Mutating a nanobody against ribosomal protein uL24

Our target was the archaeal large ribosomal subunit protein uL24: MMIKSRKPRTQRKFRYTAPLHIRKKFVHVHLSKELRTKIKKRSIQAKSGDKVRIMRGKFKGKEGKISKIDLSESKIFVEGITQKKANGKEVPIPIDPSNLMIIELTERK

Our starting binder was this nanobody, numbered sequentially along its chain: QVQLVESGGGLVQAGGSLRLSCAASRRLDDGYSMAWFRQAPGKEREFVAKIRWSDGGTTYGDSVKGRFTISRDKGKNTVYLQMDSLKPEDTAVYYCAANDILLISTGAGSFDYWGQGTQVTVSS

Every structure and binding outcome you will meet here was predicted by computer, and none was measured.

The first step put K50->P, S54->T and T59->D into the binder's CDR2. Owing to these mutations, the predicted complex weakened greatly. K50 had formed a salt bridge with the target's E104, S54 had hydrogen-bonded to its E34, and T59 had grazed its K51. The variant had no reliable placement on the target. Proline removes both a charge and a backbone NH, which makes it a suspect, though the three changes could not be separated. Like every losing variant, this one was dropped, and the next step began from the best design so far.

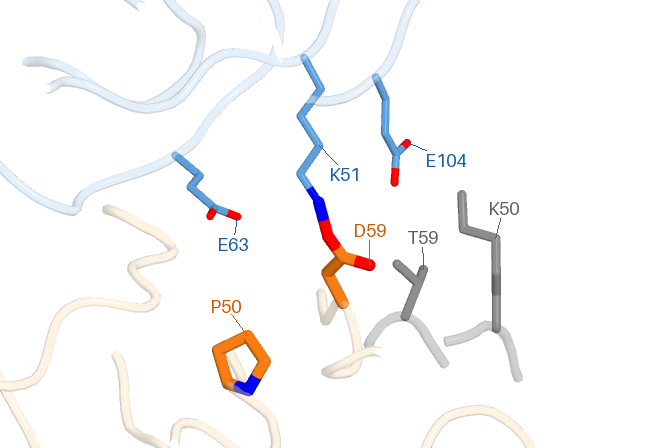
T59->D and K50->P near the target's K51, E63 and E104, with old side chains in gray, new ones in orange and target residues in blue. Dashes in these pictures mark polar contacts in a single prediction; the text follows the consensus of the predictions, so the two can differ.

The second step was L102->N, in CDR3. Relative to the best design so far, it sharply weakened the predicted association. The leucine had rested against the target's E104 while its backbone hydrogen-bonded to that of the target's L105. With asparagine, the binding mode became uncertain. Remember that glutamate has a nonpolar stem beneath its charge; a leucine can cover that stem, and a polar amide probably does so poorly.

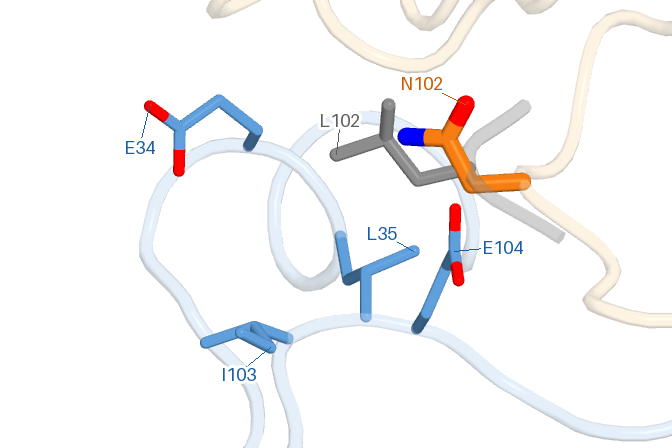
L102->N beside the target's E34, L35, I103 and E104.

Next came D30->Y in CDR1, K50->E in CDR2 and L103->V in CDR3. What this trio did to predicted binding was weaken it severely, leaving no trustworthy arrangement. D30 had sat near the like charge of the target's E34, so removing it might have looked helpful, and L103 had only brushed the target. But K50->E put an acid where a lysine had paired with the target's E104. Repulsion there is a plausible cause, though it was not tested alone.

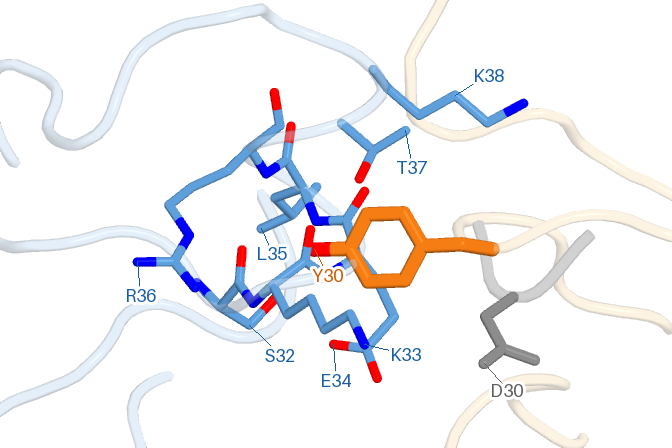
D30->Y, overlaid on the earlier design's pose, with the target's S32 through K38.

Step four made Y32->H in CDR1. With this mutation, the binder likely ranked far below the best design so far. The tyrosine had made only glancing contact with the target's K38, yet the histidine variant could not be placed with confidence. So faint a contact does not explain the loss; perhaps the tyrosine supported the binder's own loops.

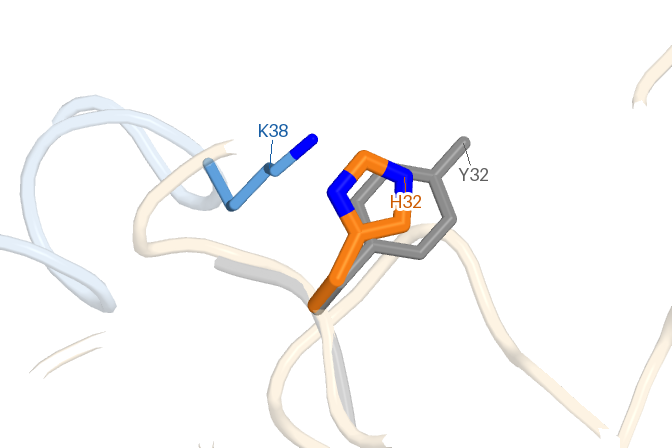
Y32->H, overlaid on the earlier design's pose, near the target's K38.

Step five combined D30->H and G31->R in CDR1 with L103->V in CDR3. Owing to these changes, the modelled complex became much weaker and lost any well-defined geometry. G31 had lain just within reach of E34 and K38 on the target's helix. An arginine there could in principle pair with the glutamate, but it could also crowd the helix or repel the lysine. We cannot say which mutation was responsible.

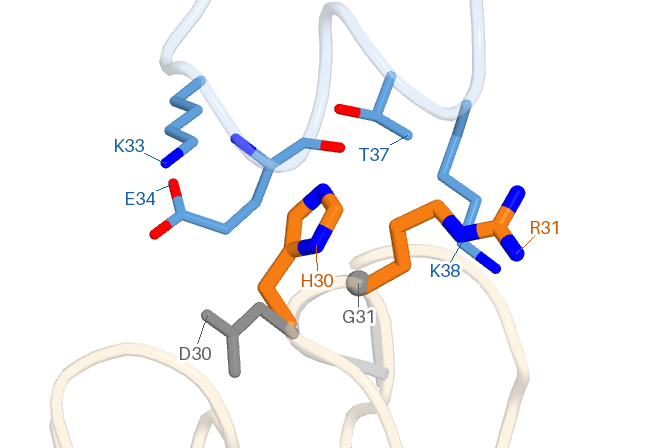
G31->R and D30->H, overlaid on the earlier design's pose, by the target's K33, E34, T37 and K38.

Step six reversed a charge in CDR2 with D55->K. Relative to the best design so far, this greatly weakened the predicted association. The aspartate had formed a salt bridge with the target's R53 while sitting close to the target's acidic E63. A lysine would swap those relationships, and it gave no dependable pose. The inference is that pairing with R53 mattered more than relieving the repulsion from E63.

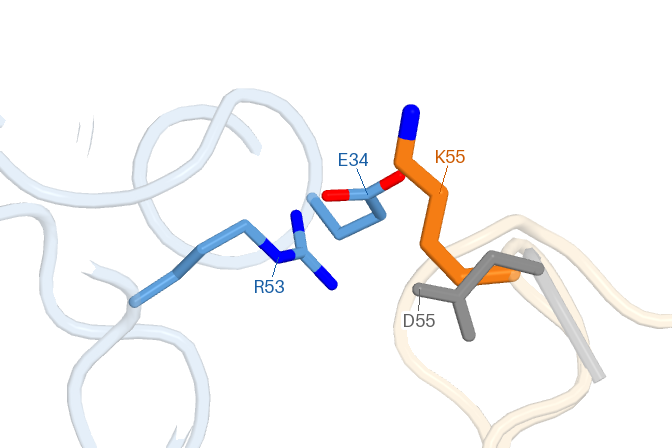
D55->K, overlaid on the earlier design's pose, with the target's E34 and R53.

Step seven returned to CDR3 with L102->Y. What it did to computed binding was weaken it drastically. Where leucine had fitted against the target's E104, beside the backbone link to L105, tyrosine left the docking unresolved. Its ring offers plenty of nonpolar surface, but it is long and rigid. Taken with the asparagine result, this suggested that the site cared about shape as well as greasiness.

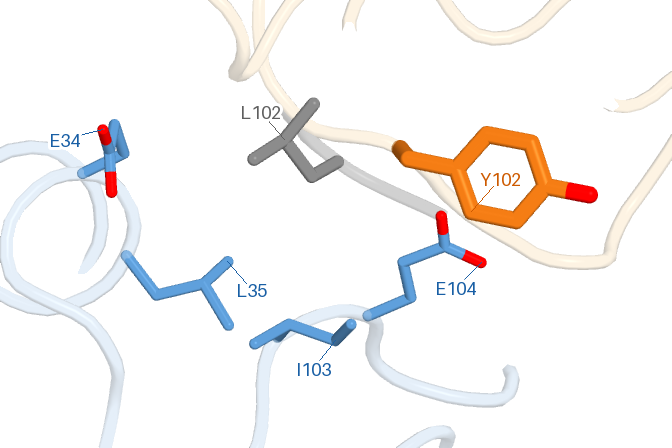
L102->Y among the target's E34, L35, I103 and E104.

In step eight we had R52->N in CDR2, with L103->I and I104->T in CDR3. With these mutations, the binder likely fell far below the best design so far. R52 had formed salt bridges with the target's E63 and E104, despite the nearby positive charges of its K51 and R53. The binder's I104 had nestled against the target's K51, K65, L105 and T106, with backbone hydrogen bonding to L105. No convincing complex emerged. Losing the arginine's charge or making position 104 more polar could each have contributed.

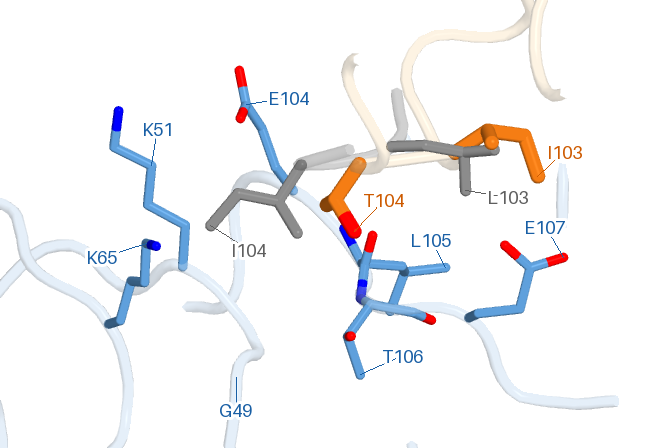
I104->T and L103->I, overlaid on the earlier design's pose, near the target's K51, K65 and E104 through E107.

Step nine was D112->E, toward the end of CDR3. Owing to this mutation, the predicted complex strengthened greatly. Neither the aspartate nor the glutamate kept up any contact with the target, so the contacts do not account for the gain. An extra methylene carrying the same charge may have influenced how the loop sat, but that is conjecture. This variant became the best design so far, and E112 was carried forward.

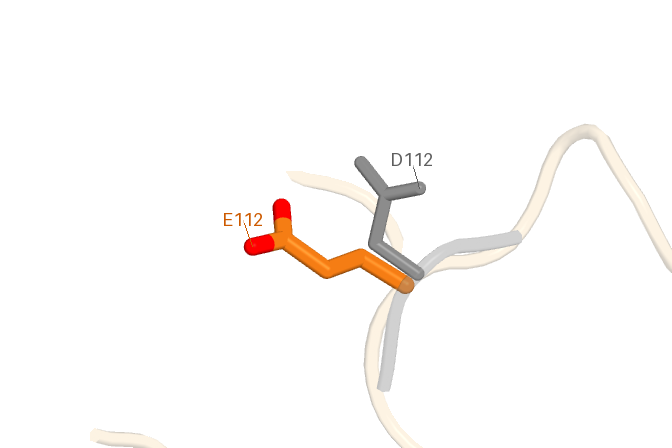
D112->E, with no target residue close enough to be drawn.

Step ten brought in G31->Y in CDR1, and I101->R and L103->W in CDR3. Relative to the best design so far, now carrying E112, they weakened the predicted association by a wide margin. I101 had leaned on K38 and I39 of the target's helix, so arginine brought a positive charge toward a lysine. The other two mutations put large rings where contact had been slight. Either repulsion or crowding might explain why the variant found no clear seat.

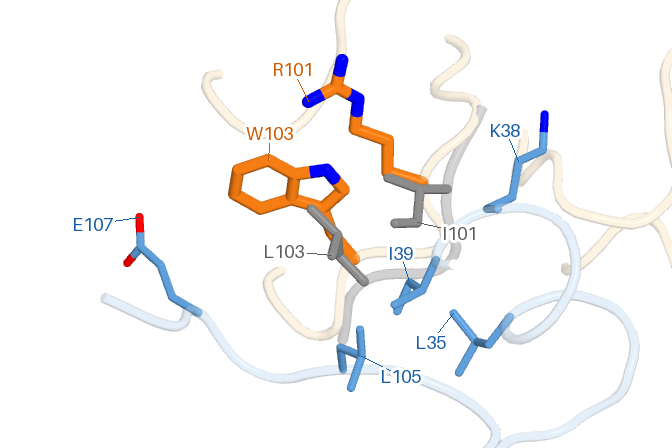
I101->R and L103->W, overlaid on the earlier design's pose, with the target's L35, K38, I39, L105 and E107.

Step eleven joined R52->P in CDR2 to D100->T and I104->L in CDR3. What they did to modelled binding was weaken it heavily, and no credible pose remained. Proline could not replace the arginine's salt bridges to the target's E63 and E104. D100 had hydrogen-bonded to the target's K38 through backbone, and leucine moved the branch point of the closely packed I104. With all that changing together, we learned little about leucine itself.

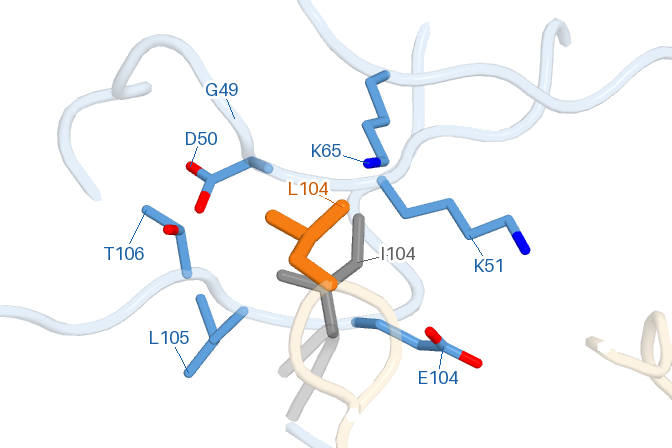
I104->L, overlaid on the earlier design's pose, by the target's G49 through K51, K65 and E104 through T106.

Step twelve tried I104->K by itself. With it, the binder likely ranked well beneath the best design so far. The isoleucine had lain against the target's K51 and K65, and the lysine variant could not be positioned reliably. A patch lined with lysines need not welcome a charge: their long stems suit a nonpolar partner, while their tips would presumably repel another lysine.

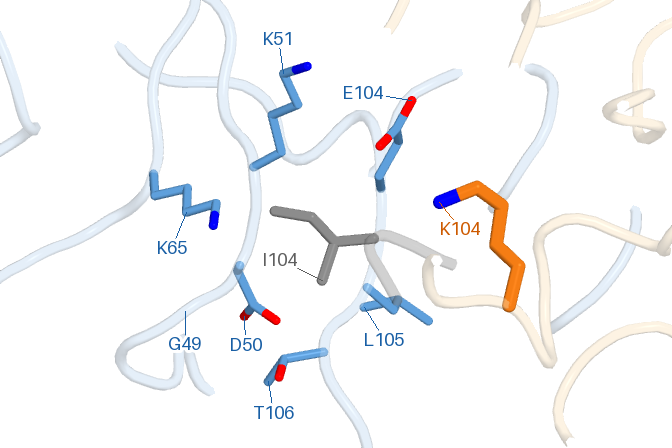
I104->K, overlaid on the earlier design's pose, facing the target's K51, K65, L105 and T106.

Step thirteen was I101->G, also in CDR3. Owing to this change, the computed complex weakened dramatically. Glycine removed the side chain that had covered the target's K38 and I39, and the binder's position became doubtful. It also gives a backbone more freedom, so lost packing and a looser loop were both reasonable explanations.

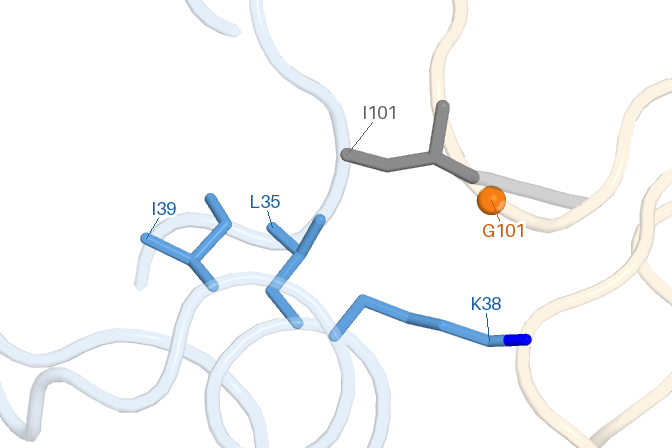
I101->G, overlaid on the earlier design's pose, next to the target's L35, K38 and I39.

Step fourteen made L102->S. Relative to the best design so far, it left the predicted association far weaker. Here we did have a pose to inspect. In the E112 design, the leucine had packed against both E34 and E104 of the target. Serine kept the backbone hydrogen bonding to L105 but lost that packing, and the binder's I104 picked up contact with E104. Apparently the backbone link was not enough without a side chain to fill the space between helix and strand.

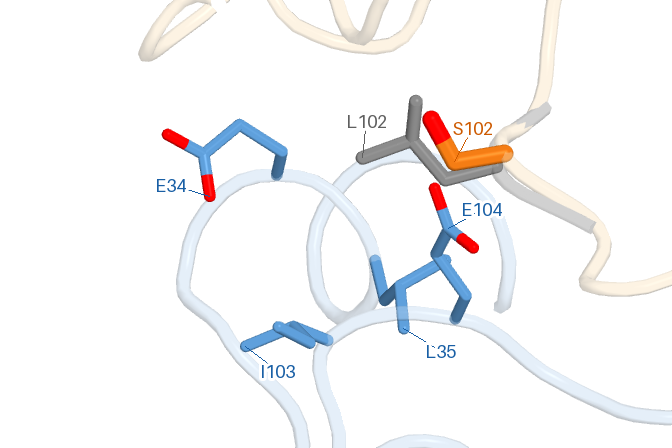
L102->S with the target's E34, L35, I103 and E104.

Step fifteen moved one residue along, to L103->Y. What this did to predicted binding was cut it steeply. The leucine had only skimmed the target's E104 and L105, yet tyrosine yielded no secure placement. The contacts offer little explanation. Since the residues on either side both bonded to the target's backbone, a bulky ring between them may have disturbed the loop's shape.

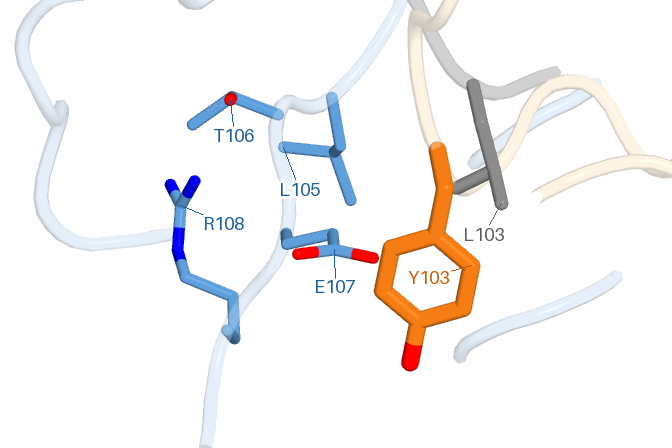
L103->Y near the target's L105, T106, E107 and R108.

Step sixteen combined G31->T in CDR1 with I104->V and G107->S in CDR3. With these mutations, the binder likely ranked far above the best design so far. Where glycine had hardly reached the helix, T31 packed against the target's E34, T37 and K38. V104 retained the isoleucine's partners and the backbone bonding to L105, and added the target's D50 and E104. Position 107 had no lasting target contact before or after.

The neighbours adjusted too. The binder's T59 gained a hydrogen bond to the target's K51, and D100 now packed against the target's K38 and formed a salt bridge with it. Meanwhile the binder's D29 lost its bridge to K38, and I101 lost touch with the target's I39. A modest side chain at 31 and a shorter one at 104 may have allowed a closer fit, but no single mutation can claim the credit. All three were carried forward.

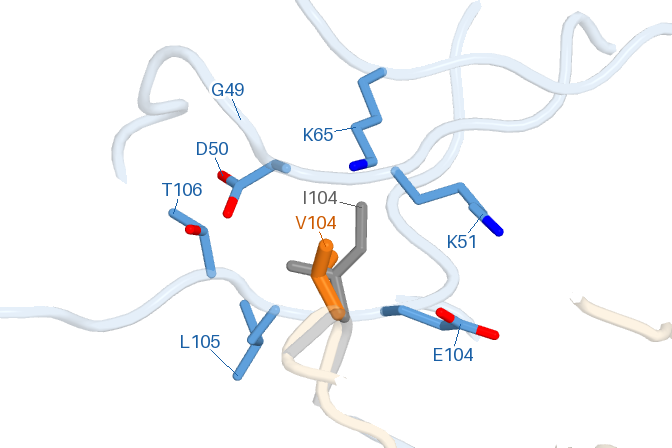
I104->V against the target's G49, D50, K51, K65, E104, L105 and T106.

Step seventeen trimmed that valine with V104->A. Owing to this mutation, the predicted complex became much weaker. Alanine kept the backbone link to L105 and contact with the target's E104, but no longer packed against its D50, K51, K65, L105 or T106. The pose shifted, with the binder's T31 losing the target's T37 and L102 losing the target's E34. A lone methyl group seemed too small to hold the binder in position.

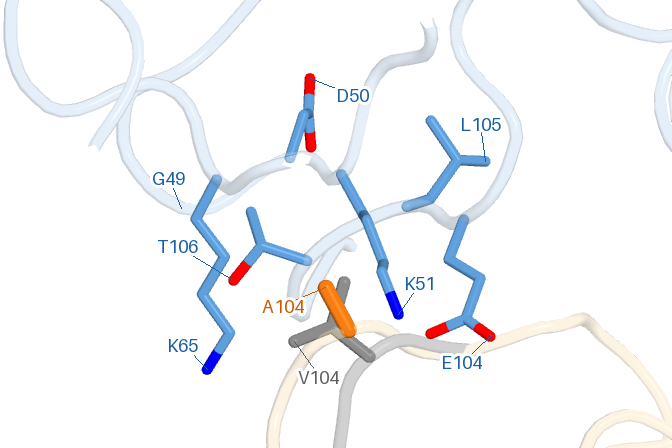
V104->A with the target's G49, D50, K51, K65, E104, L105 and T106.

Step eighteen tested R52->Y alone in CDR2. Relative to the best design so far, it profoundly weakened the modelled association, and the pose could no longer be trusted. The arginine had both packed against the target's E104 and bridged to E63 and E104. Tyrosine offers bulk and a hydroxyl but no positive charge, so those salt bridges were probably important, even with the target's K51 and R53 close by.

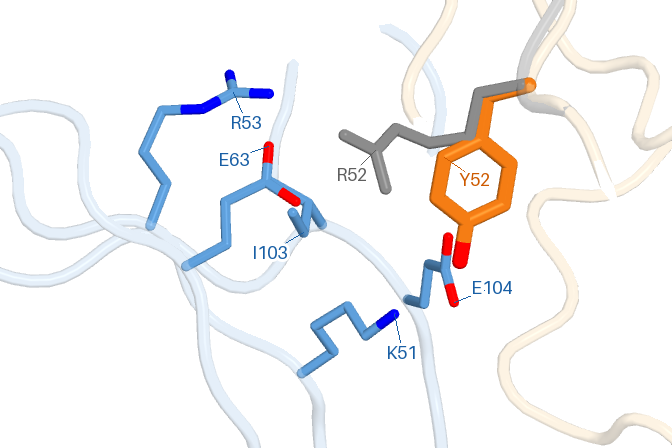
R52->Y, overlaid on the earlier design's pose, among the target's K51, R53, E63, I103 and E104.

Step nineteen put R52->F in CDR2 alongside L102->I and L103->M in CDR3. What they did to expected binding was weaken it greatly, with no settled arrangement to examine. Phenylalanine again removed the charge facing the target's E63 and E104, while isoleucine reshaped the side chain lying against its E34 and E104. The tyrosine result made position 52 a likely cause, but the CDR3 changes may have added to it.

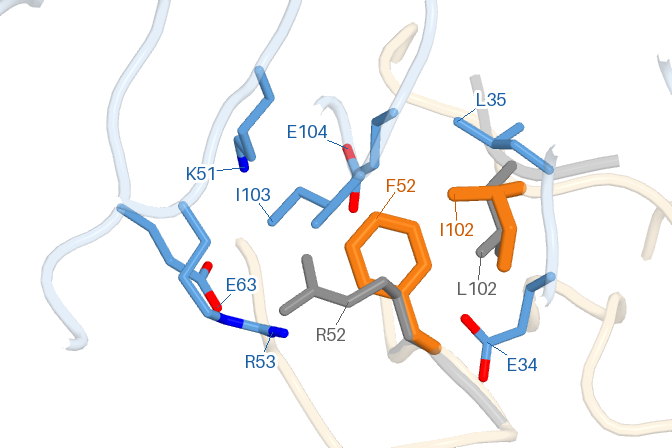
L102->I and R52->F, overlaid on the earlier design's pose, with the target's E34, L35, K51, R53, E63, I103 and E104.

That left the design from step sixteen as the best overall. It carried G31->T, I104->V, G107->S and D112->E, had a confidently modelled interface, and was predicted to bind far better than the start.

Here is its sequence: QVQLVESGGGLVQAGGSLRLSCAASRRLDDTYSMAWFRQAPGKEREFVAKIRWSDGGTTYGDSVKGRFTISRDKGKNTVYLQMDSLKPEDTAVYYCAANDILLVSTSAGSFEYWGQGTQVTVSS

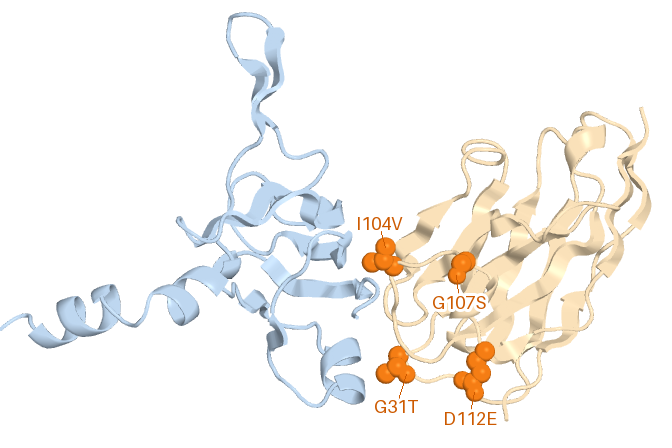
The whole final complex, with the target in pale blue, the binder in pale orange and the side chains that differ from the start as orange spheres.

So what did this target want from a binder? The predictions favored a CDR3 bonded to the backbone of the target's L105 through positions 102 and 104, with well-sized nonpolar side chains: leucine at 102 and a beta-branched residue at 104, valine in the best design. Against the target's helix, they favored I101, an acidic D100 paired with K38, and a threonine at 31, although that threonine arrived with other mutations. In CDR2 they favored matched charges, with R52 facing the target's E63 and E104, D55 facing its R53 and, on less direct evidence, K50 facing its E104.

They argued against removing or reversing those charges, shrinking 101, 102 or 104 to very small residues, putting lysine at 104, and placing asparagine or tyrosine at 102. They also favored keeping Y32 and L103 and having glutamate at 112, a reminder that residues with little or no target contact could still move predicted binding a long way.